A binder lying against a beta sheet has to satisfy a surface on which hydrophobic and polar side chains stand close together. Covering the former releases water, whereas covering the latter costs hydrogen bonds unless the binder replaces them. Such a mixed surface of strands and loops, on a C-type lysozyme inhibitor domain-containing protein from Hyphomicrobiales, was the target for a helical minibinder of 68 residues. Binding was never measured; every structure and outcome here was a computed prediction.

Target sequence: MSATRIPAKLISIFLCFAWPVPMSGSFAAGSPHRVVTCPYLKSGLQFDVPAKFGEMPAIDFDYPAKASQFSLRDGNLLLVAMDESEPSRVRIVISAQLNKTKGTYDGQILVDMGGNQLQLYNGSVHCKVASGAATH

Starting binder: QSLSLRQLAELILQIFQNMKDDNLETGELLYSFFKEIYEENKDSDSPDIERLKKALDIIKKIIDKLKQ

Predicted starting complex, target first:
Amino acid sequence: MSATRIPAKLISIFLCFAWPVPMSGSFAAGSPHRVVTCPYLKSGLQFDVPAKFGEMPAIDFDYPAKASQFSLRDGNLLLVAMDESEPSRVRIVISAQLNKTKGTYDGQILVDMGGNQLQLYNGSVHCKVASGAATH
Amino acid sequence: QSLSLRQLAELILQIFQNMKDDNLETGELLYSFFKEIYEENKDSDSPDIERLKKALDIIKKIIDKLKQ
């Protein structure tokens, strides 16, 4: 068994080669993101959980809508988004609770897909919260 | 398949349990919106309309209490 011994002179070269080997840590230690994914019909939502409590997630809505309430705490997921032009018009609501057995947030969604008139749909939603890369 | 009034009543109650009173403005807008849905459906023969009305009455009390 020939083991290559590294002499002390190579320690200084070794320090120069301590520049970042591409680390195999698949998620970076700097800023892991939790990502919420809520499939619903063909248009579900996916967004990063904000780092600071009380911040609104950046969501690319299909309609001109704005998040006005978001929380992911104590096993509860709540998202409320209002129409940008009609602030009393709800565009989407998700209210879901952690199912610890399945590891999903199970609950309900209400969505308004209408233009000038309301076109409301509601139903069950099963959201996942996972560590992942940031999404836009 | 589109709008279930029973599920809506359940959703309304879940929302207000989860809000923890930290966004009264959003809560008032939600109440107004859900009340409008009730008013548009109140003449229906569905027994779920009474369930929706009871949910709205509970939420109104919650909102009024938060305004104190």
């Amino acid at each position: 068994m020939s083991a290559t011994r590294i002499p002390a002179k190579l320690i200084s070269i070794f320090l120069c080669f301590a520049w970042p080997v591409p680390m195999s840590g698949s998620f970076a230690a700097g800023s892991p993101h939790r990502v919420v994914t809520c499939p619903y019909l063909k248009s579900g939502l996916q967004f990063d959980v904000p780092a600071k409590f009380g911040e609104m997630p950046a969501i690319d809505f299909d309609y001109p809508a704005k998040a006005s309430q978001f929380s992911l705490r104590d096993g509860n997921l709540l998202l409320v988004a209002m129409d940008e032009s009609e602030p009393s018009r709800v565009r989407i609501v998700i209210s879901a609770q952690l199912n610890k057995t399945k590891g999903t947030y199970d609950g309900q969604i209400l969505v308004d897909m209408g233009g000038n008139q309301l076109q409301l749909y509601n139903g069950s939603v099963h959201c996942k919260v996972a560590s992942g890369a940031a999404t836009h | 398949q589109s709008l279930s009034l029973r599920q809506l009543a359940e959703l309304i109650l879940q929302i207000f349990q989860n809000m923890k009173d930290d966004n009264l403005e959003t809560g008032e807008l939600l109440y107004s919106f859900f009340k409008e849905i009730y008013e548009e459906n109140k003449d229906s023969d569905s027994p779920d309309i009474e369930r929706l009305k009871k949910a709205l009455d509970i939420i109104k009390k919650i909102i009024d209490k938060l305004k104190q």

Each variant was made from, and compared with, the best design so far, called the reference. All swaps were in the binder.

The first swap, L30F, enlarged a helix 2 leucine that rested on target V80 and V90. Per the model, it probably lowered affinity greatly. The phenylalanine reached the same valines, but binder L3 lost target N122 and binder M19 lost target L78. The bulkier ring may have kept other parts of the binder from settling.

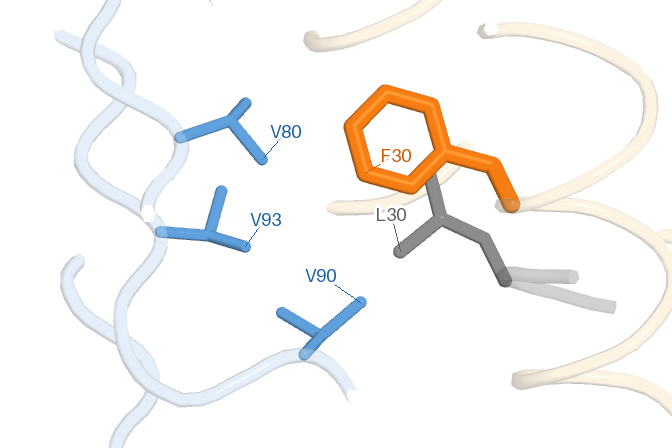
L30F is shown with the old side chain in gray, the new one in orange, and target V80, V90 and V93 in blue. The close-ups each come from a single predicted structure, whose polar contacts are dashed; the text follows the consensus of the predictions, so the two can differ.

L30F was next paired with F34L, which replaced a helix 2 ring lying against target L110. The change was predicted to hurt binding badly. The binder shifted, F30 met target V80 and V93, L34 found no steady partner, and binder S4 lost its backbone hydrogen bond to target N122. Shrinking a neighbor apparently did not make up for the bulk at position 30.

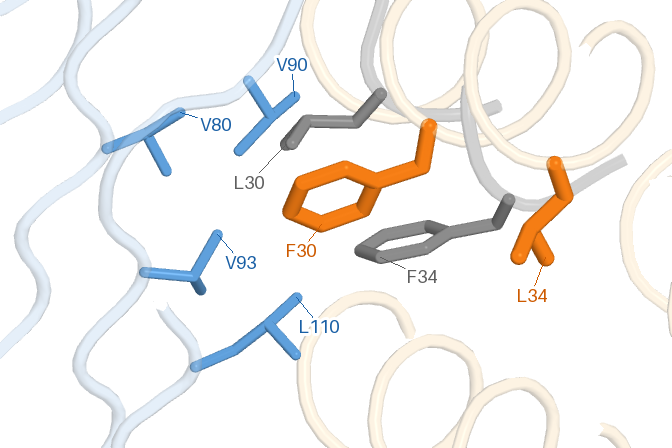
L30F and F34L are shown with target V80, V90, V93 and L110.

K20Y replaced a helix 1 lysine that formed a salt bridge with target D74. Here the swap kept modelled binding about steady. The tyrosine leaned on target F53 and Q69 instead, perhaps trading an ion pair for packing of similar worth. The reference kept its lysine.

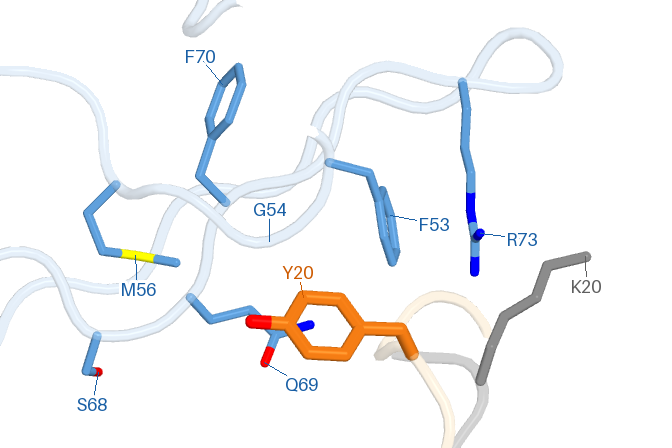
K20Y is shown with nearby target residues, including F53, Q69 and R73.

D22E added a methylene to a helix 1 acid that paired with target R73. With it, binding was expected to become tighter. The salt bridge persisted, and binder T26 gained a further hydrogen bond to target S68. The longer side chain may have reached the arginine while letting nearby residues sit more comfortably. This variant became the reference.

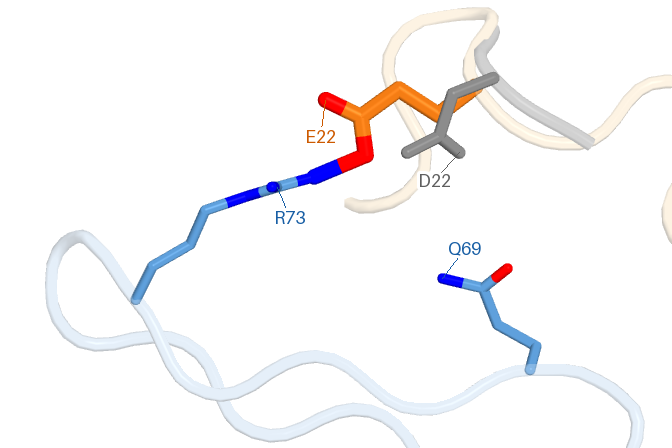
D22E is shown with target Q69 and R73.

Q14N shortened a helix 1 amide that lay against target S95. The variant's predicted grip was looser than before. N14 formed hydrogen bonds to target S95 and Q97, but binder N18 lost its own bond to that serine, and binder M19 and T26 each gave up an interaction. The new bonds seemed to come at the expense of existing ones.

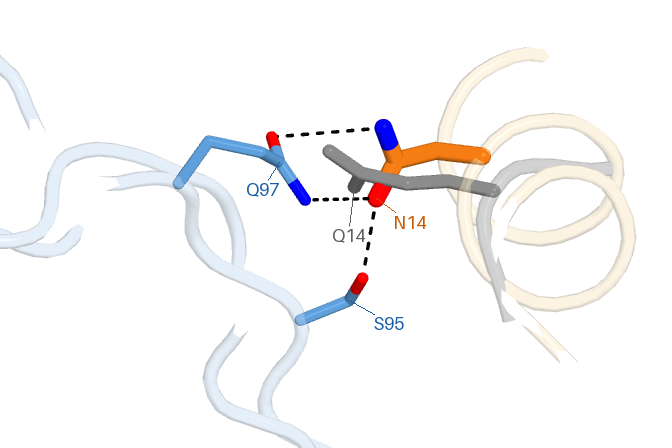
Q14N is shown with target S95 and Q97.

L11Q and T26I came together. On helix 1, L11 had touched target V93 and Q108; on helix 2, T26 had hydrogen-bonded to target S68 and touched V80. Computed affinity sank far below the reference, and the binder could not be placed reliably. Lost hydrophobic packing, lost hydrogen bonds or both could have been responsible.

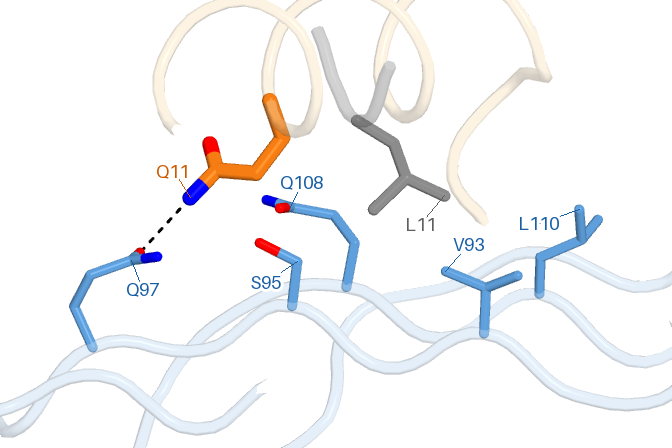
L11Q is shown with target V93, S95, Q97, Q108 and L110.

S4I altered a loop residue whose backbone bonded to target N122, while E22Y removed the acid paired with target R73. According to the model, the pair probably lowered affinity. I4 kept the backbone bond and Y22 rested on target Q69. Binder D21 took over the salt bridge, but binder N18 and N23 lost hydrogen bonds. These losses lay near position 22 and cast suspicion on the tyrosine, although neither swap was tested alone.

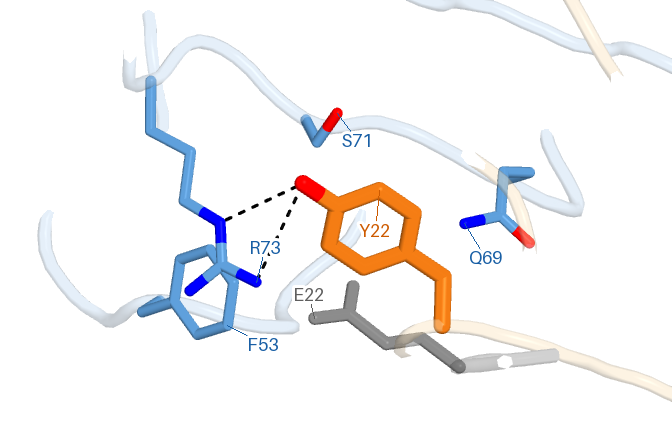
E22Y is shown with target F53, Q69, S71 and R73.

Q7S trimmed a helix 1 glutamine that shared a backbone hydrogen bond with target Q108. The change hurt predicted binding severely. That bond survived, and the only evident loss was the contact between binder L11 and target V93. The contacts did not explain so large an effect.

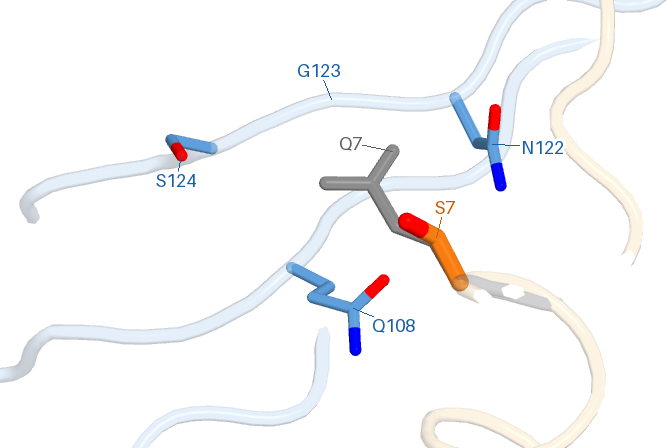
Q7S is shown with target Q108, N122, G123 and S124.

S2N changed a loop serine that grazed target N122, and L8Q changed a helix 1 leucine seated on target L110. Together they lowered computed binding sharply, leaving no dependable arrangement of the complex. Setting an amide against a hydrophobic partner was a plausible cause, though its effect could not be separated from that of S2N.

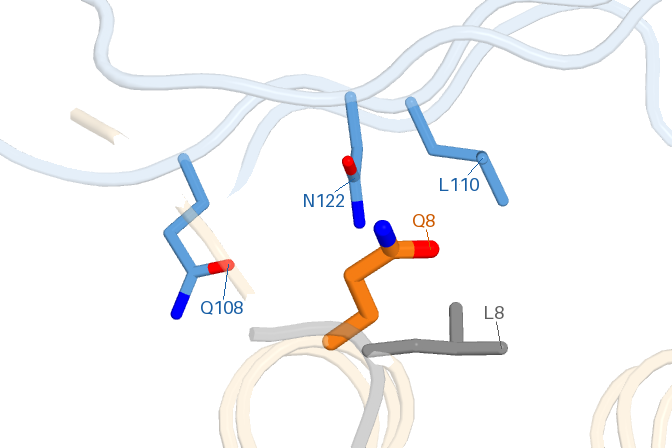
L8Q is shown with target Q108, L110 and N122, with the variant laid onto the earlier design's pose.

E22R reversed the charge of the residue paired with target R73. With this swap, binding was expected to be much weaker. R22 touched target Q69 and hydrogen-bonded to S71, but the salt bridge was gone, and binder I15 and M19 came off target L78. Like the tyrosine variant, this suggested that an acid suited the spot, with repulsion between arginines possibly adding to the penalty.

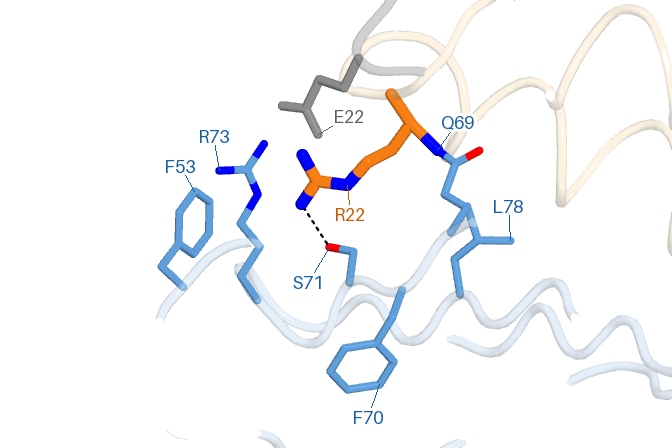
E22R is shown with nearby target residues, including Q69, S71, R73 and L78.

I15A cut back a helix 1 isoleucine that pressed on target L78 and V93. The variant's modelled grip was tighter than before. Alanine only brushed those residues and target S95, but binder L3, Q7 and L8 gained packing against target Y121, Q108 and N122, respectively. The branched side chain may have been propping the helix away from the sheet. I15A joined D22E in the reference.

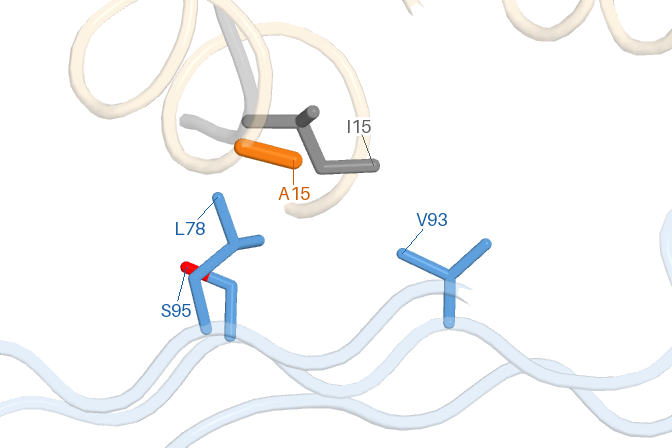
I15A is shown with target L78, V93 and S95.

M19L replaced a helix 1 methionine in contact with target Q69 and L78. Predicted affinity stayed roughly level with the reference. Leucine reached the same partners, suggesting that either medium-sized hydrophobic side chain could fill the space. Methionine was retained.

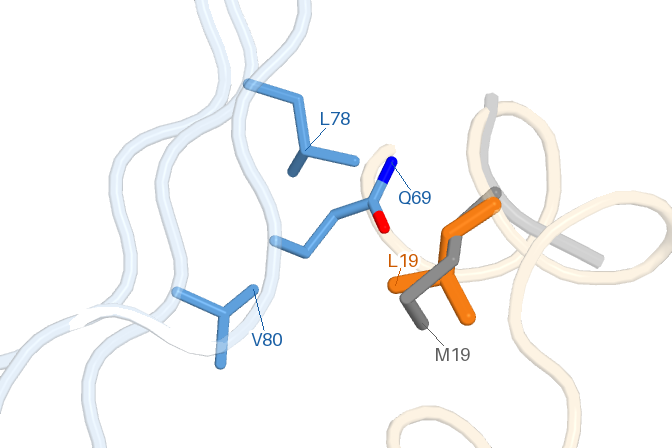
M19L is shown with target Q69, L78 and V80.

F33V removed a helix 2 ring that spanned target R89, V90, L110, L118 and L120. Per the model, it probably lowered affinity drastically, and no trustworthy binding position emerged. Valine, although hydrophobic, was presumably too short to cover this broad patch.

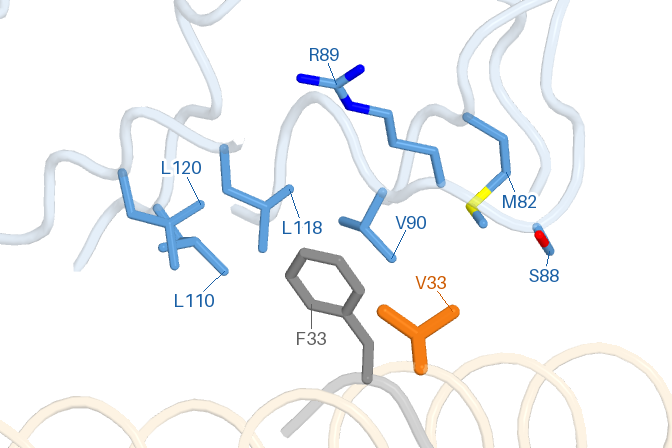
F33V is shown with nearby target residues, including R89, V90, L110, L118 and L120.

Q14N was then combined with N18I, a turn along helix 1. In this reference Q14 only skimmed target S95 and Q97, while N18 lay against target N76 and L78 and shared a backbone hydrogen bond with R73. The change was predicted to help binding. N14 remained marginal, and I18 rested on target N76 and L78. Binder M19, E22 and L30 gained contacts with target V80, S71 and V93, respectively, while binder T26 lost some of its own. Isoleucine may have suited target L78 better, but Q14N had been tested alone only before I15A, so the credit could not be assigned. Both swaps entered the reference.

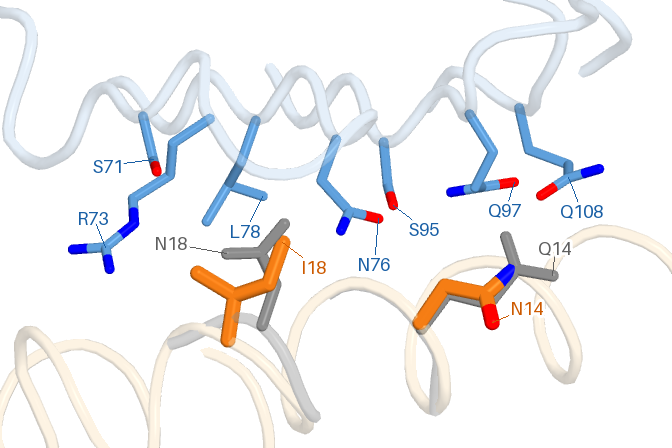
Q14N and N18I are shown with nearby target residues, including N76, L78, S95 and Q97.

S4N came with E10Y. The loop serine had bonded through its backbone to target N122, and the helix 1 glutamate had hydrogen-bonded to target Q108. Here computed binding held about steady, and neither swap was kept. N4 preserved the backbone bond, Y10 only grazed target Q108, and binder L3 lost target Y121. Neither original side chain appeared essential, unless opposing effects cancelled.

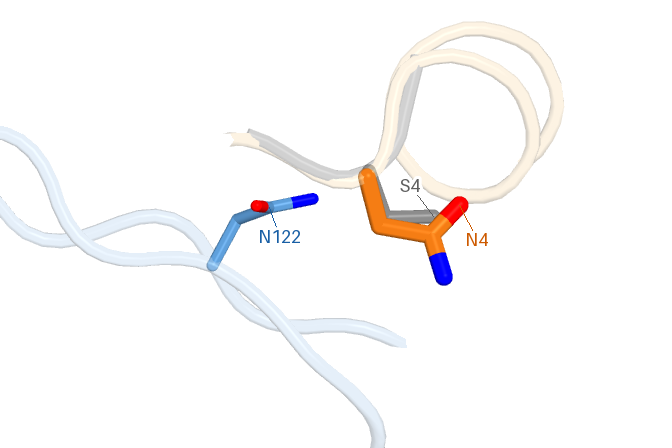
S4N is shown with target N122.

L3E was combined with Q7S. The loop leucine had covered target L120, Y121 and N122, and the glutamine by now touched target Q108 and G123 and hydrogen-bonded to S124. Adding the pair was expected to weaken binding. E3 made no lasting contact, while S7 kept target Q108 and bonded to N122 instead. A charge in place of hydrophobic packing and a shorter reach could each have contributed.

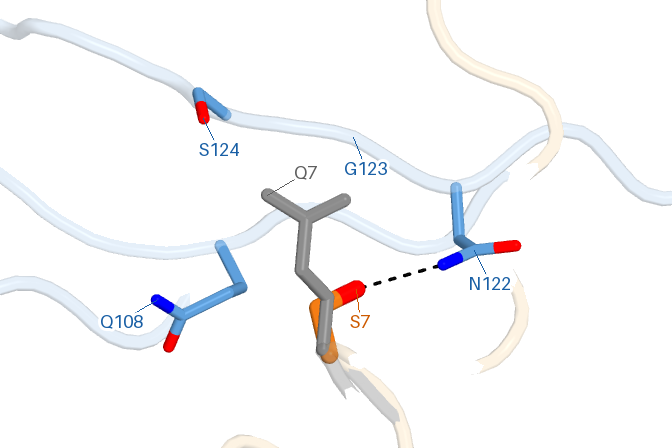
Q7S is shown with target Q108, N122, G123 and S124.

L11K replaced the leucine now nestled among target V93, S95, Q108, I109 and L110. Predicted affinity fell far below the reference, and the model found no convincing placement. Burying a charge with no acidic partner was probably too costly, consistent with the earlier variant that carried a polar glutamine here.

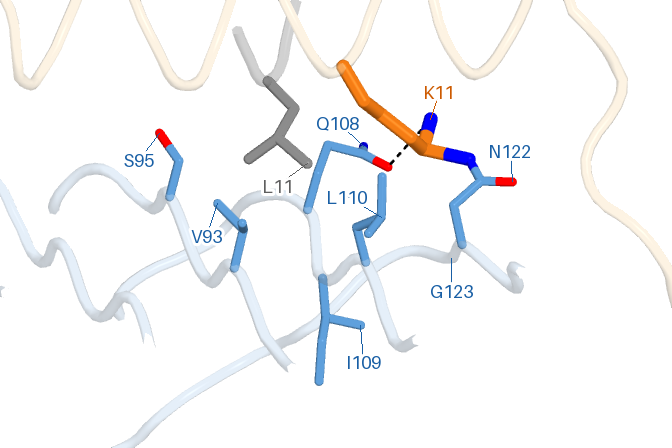
L11K is shown with nearby target residues, including V93, S95, Q108, I109 and L110.

L3A shortened the leucine on target L120, Y121 and N122, while L30F enlarged the one on target V80, V90 and V93. In the model, the pair lowered affinity steeply. A3 retained only target N122, F30 lost target V90, and binder Q7 let go of target G123 and S124. The result agreed with the earlier F30 variants, although L3A may have added to the loss.

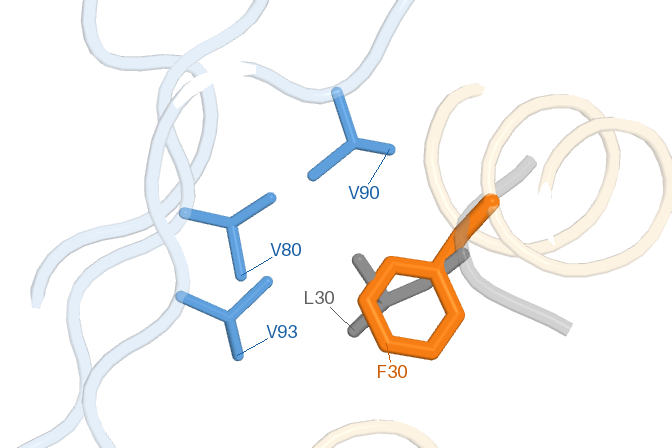
L30F is shown with target V80, V90 and V93.

The best design overall carried Q14N, I15A, N18I and D22E. It was predicted to bind far better than the starting binder, with a confidently modelled interface.

Final binder: QSLSLRQLAELILNAFQIMKDENLETGELLYSFFKEIYEENKDSDSPDIERLKKALDIIKKIIDKLKQ

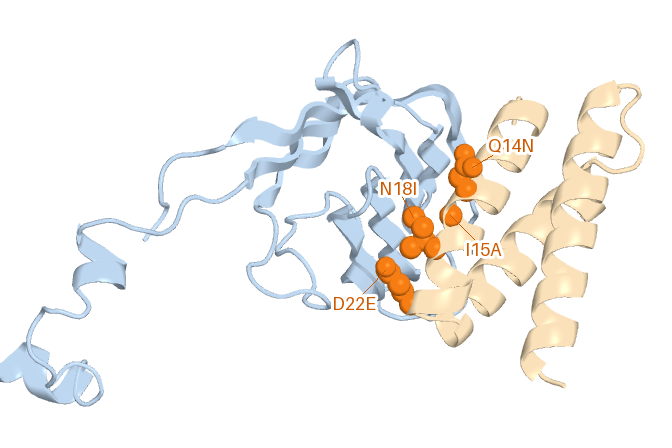
The final complex is shown with the target in pale blue, the binder in pale orange, and side chains that differ from the start as orange spheres.

For this target, the predictions favored hydrophobic side chains of the proper size on both contacting helices. On helix 1, that meant L11 against target V93 and L110, L8 beside it, a small residue at 15, and methionine or leucine at 19; I18 was favored in combination with N14. On helix 2, it meant leucine at 30 on the target's valines and a large ring at 33 across target V90, L110, L118 and L120, supported by binder L29, F34 and I37.

Around this core, the predictions favored leucine at binder position 3, the reach of glutamine at 7, and a backbone hydrogen bond from position 4 to target N122. Glutamate was the best residue tried at 22, where it first paired with target R73 and, in the final model, hydrogen-bonded to target Q69 and S71. Binder positions 10 and 20 appeared more tolerant. The predictions argued against polar or charged replacements for the leucines at 3, 8 and 11 (most directly at 11), a positive charge at 22, an aromatic ring at 30, and a short side chain at 7 or 33.